Point mutations in a nanobody against an SsgA family regulator

The target was an SsgA family sporulation/cell division regulator from Streptosporangiaceae.

Target sequence: MSTNRTDQTTELGCYLPMWDEANDEFHNGWLTYRTDDPFFVRLEIEDWPLTVAAPRIVLLDGLNGRAECLSKPDRTALRVQPSSDGAYVLLGITQGDLLLAVFRTPADVLARHLVGMHELVPEQEEMTWIDWDTVIASLMQA

Starting nanobody, numbered sequentially along the chain: QVQLVESGGGLVQAEGSLRLSCLVSGDISLKFRMGWYRQAPGKQREFVARISYKGRTKYADSVRGRFTISKDNSKKTLYLQMGSLQPEDTAVYYCRLFIANSYWGQGTQVTVSS

Here is the predicted structure of the unmutated complex.
């Protein structure tokens, strides 16, 4: 059952431990999920120059197999897949033809965060959280 | 494509100073972590110094207090200021960009005579 959610915006911040595979270095990471932008999750990585936005579904699909999305700024892509033993998820970040990084994070930690996001905004209920009147007004003015 | 070009090497007497430069060219921001390595004849390449995106530095014990790493993002240039040079600092010095496929320059020779 859909609930009345457009009048209440919530932000969920989630910690991810992240290991830079190529340089064998630990980084603190954070996922941010907002109910007024219910399809997307933002990833910030300590001492890393890019913020990556990804569809929530890409992170979920990446737990079970390979998934990817384009992100901003231009020509940035995120690729998500489980490690060979399944204990981790690999987050590959590219810009154009350059592989910038591969980070490793525990699969169970990422999965728990996605569960929390889906408890907040259930799958297939994301549209009830979008203020369509505002979106339509913006498109009519453009 | 990214290219790293080192310069500023040369012959210097012991206790002298040199400043190495590494120009980063290509379609990439210089905001990533960068560093210097060196390779003396007959030895493996060894870490010298690195600087993070936010400017945090780290040095090998053998150079701490004598070398200073810095960067100028507007010039897309990484620097290594080397002071109190000793003959054991003689090596080819390489610039490195710390992305998943490590990028290295061709190196610049530093020779410290006694």

All structures and effects on binding described here came from computation, not experiment.

The first mutant had methionine in place of Phe98, a CDR3 residue that rested against the target's Asn23. In this variant, predicted binding was stronger than in the starting design. Met98 kept the contact and added a backbone hydrogen bond to Asn23. Elsewhere, the binder's Arg33 gained a salt bridge to target Asp20, and its Asn101 settled against target Leu99. A flexible side chain may have let the loop seat better than the ring did. This mutant became the baseline.

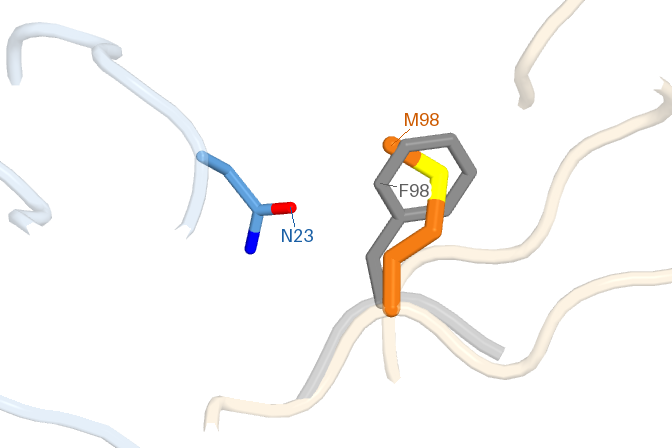
Methionine in place of Phe98 near Asn23, with the old side chain gray, the new one orange and target residues blue. Dashes in these pictures mark polar contacts in a single prediction; only those that persist from model to model count as bonds in the text.

Next came tryptophan in place of Ile99, which lay in CDR3 against the target's Leu100. For binding, the mutation was predicted to be strongly detrimental. The mutant could not be placed on the target with confidence, so its contacts were unknown. The large indole may not have fitted where a compact aliphatic group had sat.

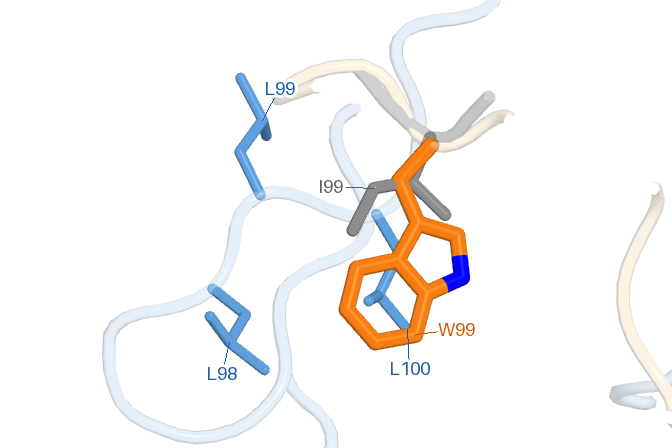
Tryptophan in place of Ile99, with target Leu98, Leu99 and Leu100.

Leucine was tried in place of Met98, which touched and hydrogen-bonded to the target's Asn23. With this mutation, binding would probably be severely compromised. The binder's new leucine made both of the same contacts, so they did not explain the loss. Similar size and hydrophobicity had not made the two residues interchangeable.

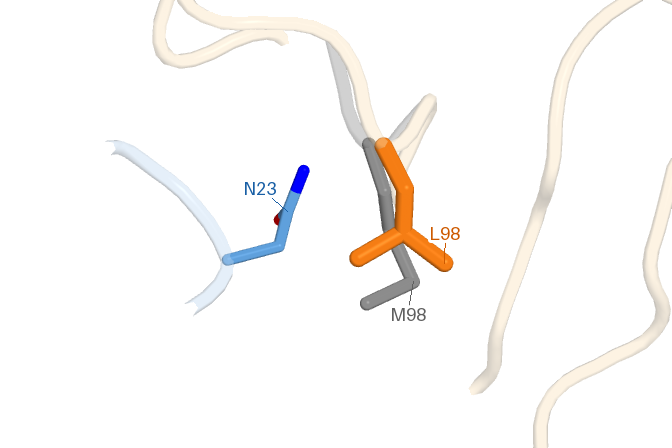
Leucine in place of Met98, with target Asn23.

Another mutant carried phenylalanine in place of Asn101, a CDR3 residue that lay against the target's Leu99 and shared a backbone hydrogen bond with it. Its modelled binding was weaker than the baseline's. Phe101 only grazed Leu99 and lost that bond, although the binder's Arg33 gained contact with target Asn23. Backbone pairing can evidently depend on the side chain attached, and a hydrophobic ring did not make up for its loss.

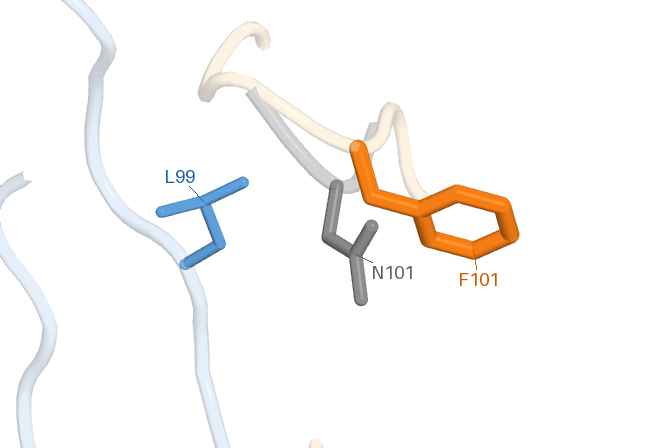
Phenylalanine in place of Asn101, with target Leu99.

In CDR2, proline was put in place of Arg50, which formed a salt bridge with the target's Glu25. The computed effect on binding was detrimental. Pro50 had no lasting contact with the target, and the binder's Arg33 lost its bridge to target Asp20. Removing a positive charge beside these acidic residues was a likely cause, and proline may also have strained the backbone.

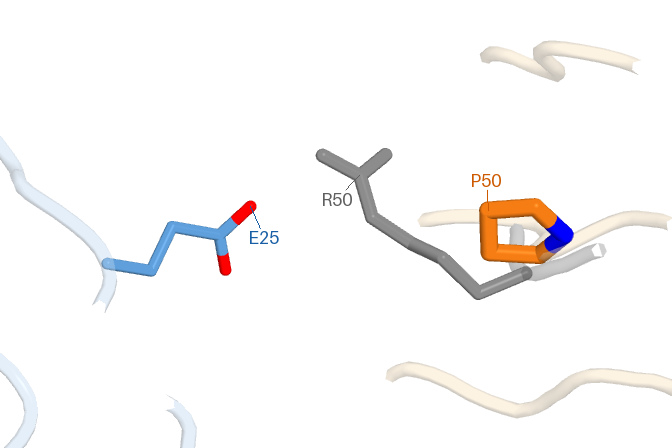
Proline in place of Arg50, with target Glu25.

In CDR1, lysine went in place of Arg33, which formed salt bridges with the target's Asp20 and Glu25 and a hydrogen bond with its His27. This mutation would be expected to improve binding. Lys33 preserved all three interactions and also nestled against Glu25, while the binder's Lys58 gained its own bridge to that glutamate. Lysine's smaller charged tip perhaps fitted the acidic patch more closely and let another partner in. The mutant, carrying Met98 and Lys33, became the baseline.

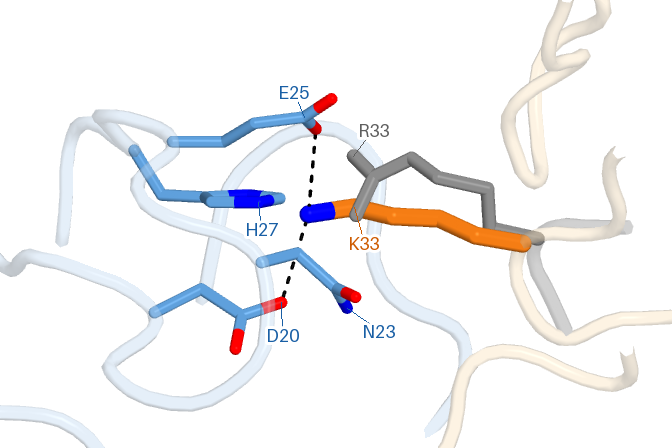
Lysine in place of Arg33, with target Asp20, Asn23, Glu25 and His27.

The following mutant had asparagine in place of Phe32, whose ring in CDR1 leaned on the target's Trp48, Pro49 and Leu100. Predicted binding was much weaker than in the baseline. Asn32 retained only a faint contact with Leu100, and the binder's Lys33 no longer lay snugly against target Glu25. A small polar amide was probably unable to cover the hydrophobic surface that the ring had spanned.

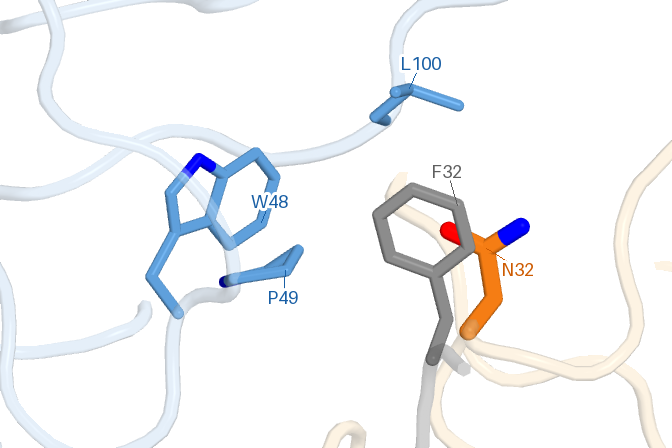
Asparagine in place of Phe32, with target Trp48, Pro49 and Leu100.

Methionine was then put in place of Ala100. This CDR3 alanine made backbone hydrogen bonds with the target's Leu99 and Leu100 and touched its Leu99 and Ala101. The mutation was computed to be highly detrimental to binding. Met100 kept those interactions and also reached target Ala22 and Val102, but the binder's Lys58 lost its bridge to target Glu25. The added bulk may have shifted the nanobody, though the contacts hardly explained so large a loss. Touching more residues did not guarantee a better prediction.

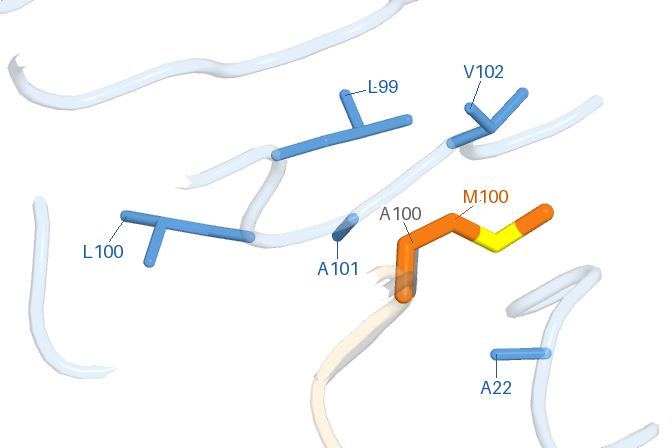
Methionine in place of Ala100, with target Ala22, Leu99, Leu100, Ala101 and Val102.

Phenylalanine was tested in place of Ile99, which in this baseline touched both Leu98 and Leu100 of the target. Binding would probably be compromised by this mutation. Phe99 stayed against Leu100 but lost the target's Leu98. Together with the tryptophan result, this suggested that a branched aliphatic side chain suited these leucines better than an aromatic one, with the larger ring faring worse.

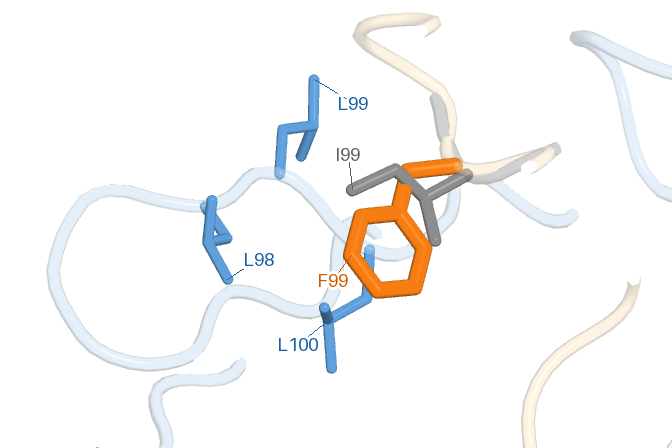
Phenylalanine in place of Ile99, with target Leu98, Leu99 and Leu100.

The next mutation was histidine in place of Arg96, a CDR3 residue that hydrogen-bonded to the target's Asn23. In this variant, modelled binding was far weaker than in the baseline. His96 made no persistent target contact, and the binder's Lys33 lost its links to target Asp20 and His27 and its close fit against Glu25. Histidine, shorter and mostly uncharged, probably could not reach Asn23, and the nearby polar network seemed to loosen as a result.

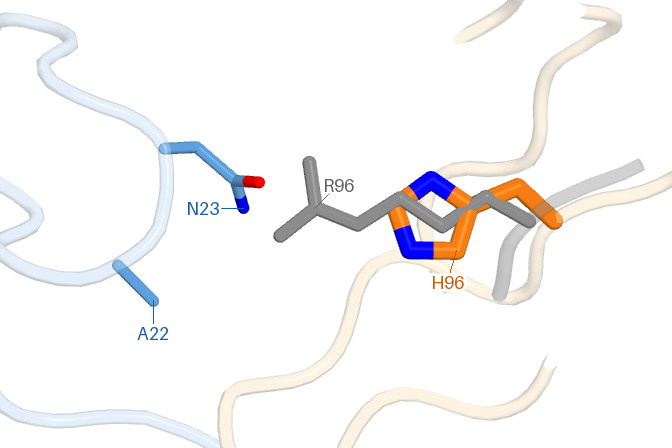
Histidine in place of Arg96, with target Ala22 and Asn23.

Tyrosine was introduced in place of Arg50, the CDR2 residue bridging to the target's Glu25. For predicted binding, this was detrimental. Tyr50 hydrogen-bonded to Glu25, the binder's Arg56 formed a bridge to it, and the binder's Phe32 gained contact with target Leu50. However, the binder's Lys33 lost its hold on target Asp20 and His27 and its close fit against Glu25. Both replacements of Arg50 had thus disturbed position 33, suggesting that the arginine helped organize this charged patch.

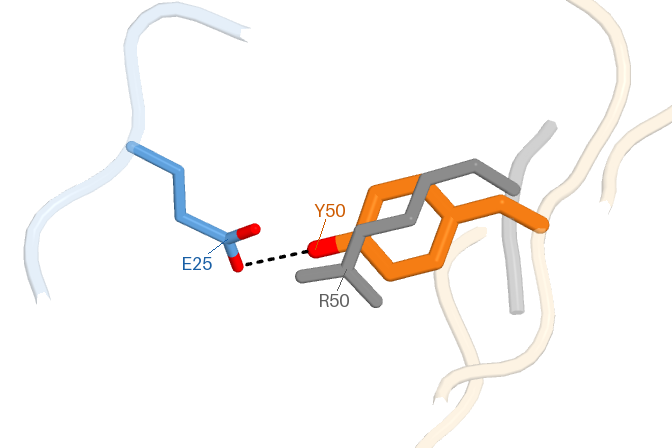
Tyrosine in place of Arg50, with target Glu25.

Another CDR2 mutant had arginine in place of Tyr53, which lay along the target's Asp47, Trp48 and Pro49 and made a backbone hydrogen bond to Asp47. This mutation would be expected to compromise binding badly. Arg53 touched the same residues but lost the hydrogen bond and formed no salt bridge. The binder's Lys54 also lost its snug contact with Asp47, and its Lys33 let go of target Asp20 and His27. Despite the nearby aspartate, this loop appeared to prefer a flat ring to another positive charge.

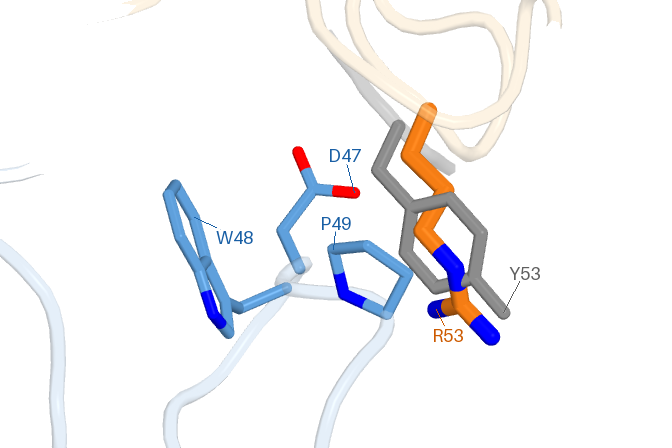
Arginine in place of Tyr53, with target Asp47, Trp48 and Pro49.

Glycine was tried in place of Met98, removing the side chain that met the target's Asn23. Computed binding was weaker than in the baseline. Gly98 kept only the backbone hydrogen bond. The binder's Lys33 and Arg50 now touched Asn23, and its Arg96 bonded to the backbone of target Ala22. Meanwhile, Lys33 lost its close fit against target Glu25, and the binder's Tyr53 lost its bond to target Asp47. Neighbors seemed to fill the gap at some cost to their own contacts. Since phenylalanine and leucine also trailed methionine, its long, unbranched shape may have mattered more than bulk.

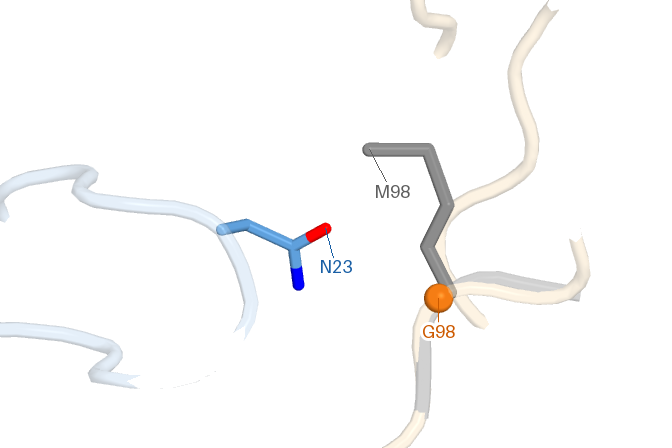
Glycine in place of Met98, with target Asn23.

Lysine was put in place of Asn101, which rested on the target's Leu99 and hydrogen-bonded to its backbone. The predicted effect on binding was strongly detrimental. Lys101 scarcely reached Leu99 and made none of those bonds. The binder also lost the bond from Tyr53 to target Asp47 and the bridge from Lys58 to target Glu25. As with phenylalanine, a longer side chain lacking the amide seemed unable to hold this part of CDR3 against the target's strand.

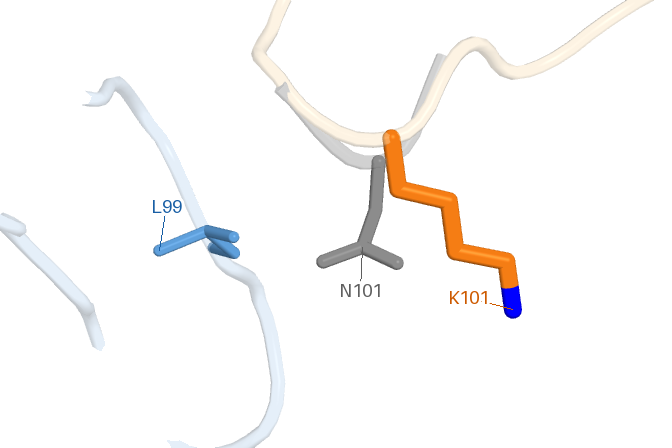
Lysine in place of Asn101, with target Leu99.

A further mutant had glycine in place of Lys58, a CDR2 residue forming a salt bridge with the target's Glu25. With this mutation, binding would probably be compromised. Gly58 had no stable target contact, and the binder's Lys33 again lost its links to target Asp20 and His27 and its close fit against Glu25. The basic residues around this glutamate appeared to work as a group.

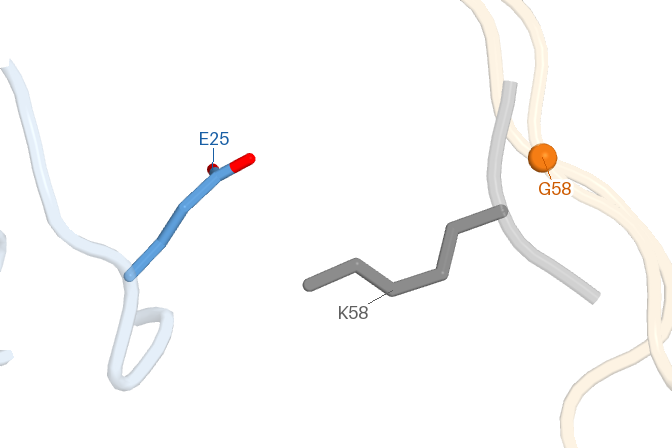
Glycine in place of Lys58, with target Glu25.

The best design overall therefore carried methionine in place of Phe98 and lysine in place of Arg33. Its predicted binding was far better than that of the starting nanobody, although the modelled interface was only moderately certain.

Final sequence: QVQLVESGGGLVQAEGSLRLSCLVSGDISLKFKMGWYRQAPGKQREFVARISYKGRTKYADSVRGRFTISKDNSKKTLYLQMGSLQPEDTAVYYCRLMIANSYWGQGTQVTVSS

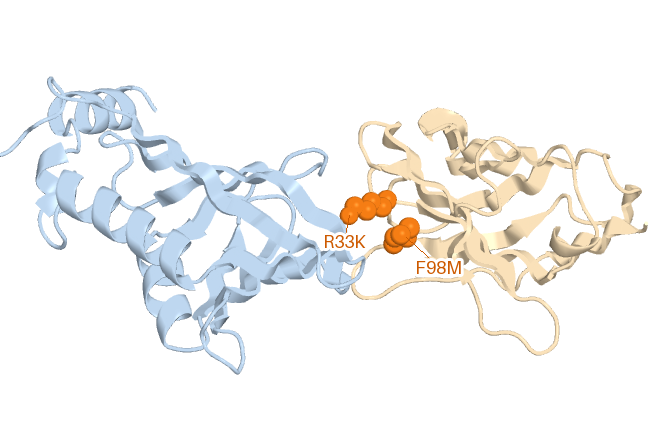
The whole final complex, with the target pale blue, the binder pale orange and the side chains that differ from the start as orange spheres.

The predictions favored a binder that met the target's Asp20, Glu25 and His27 with a cluster of positive charges, namely Lys33 supported by Arg50 and Lys58. At the target's Asn23, they favored the long reach of the binder's Arg96 and the flexible Met98. The target's Trp48 and Pro49 were best covered by the binder's aromatic Phe32 and Tyr53. Along the target strand from Leu98 to Ala101, the preferred binder residues were an aliphatic Ile99, a small Ala100 and a short, polar Asn101, the last two pairing with the target's backbone.

The predictions argued against stripping charge from the basic cluster or Arg96, exchanging either aromatic for a polar or charged residue, and enlarging binder positions 99 to 101. They also disfavored leucine and glycine at binder position 98. The two mutations they rewarded each kept the residue's general chemistry while making its side chain slimmer.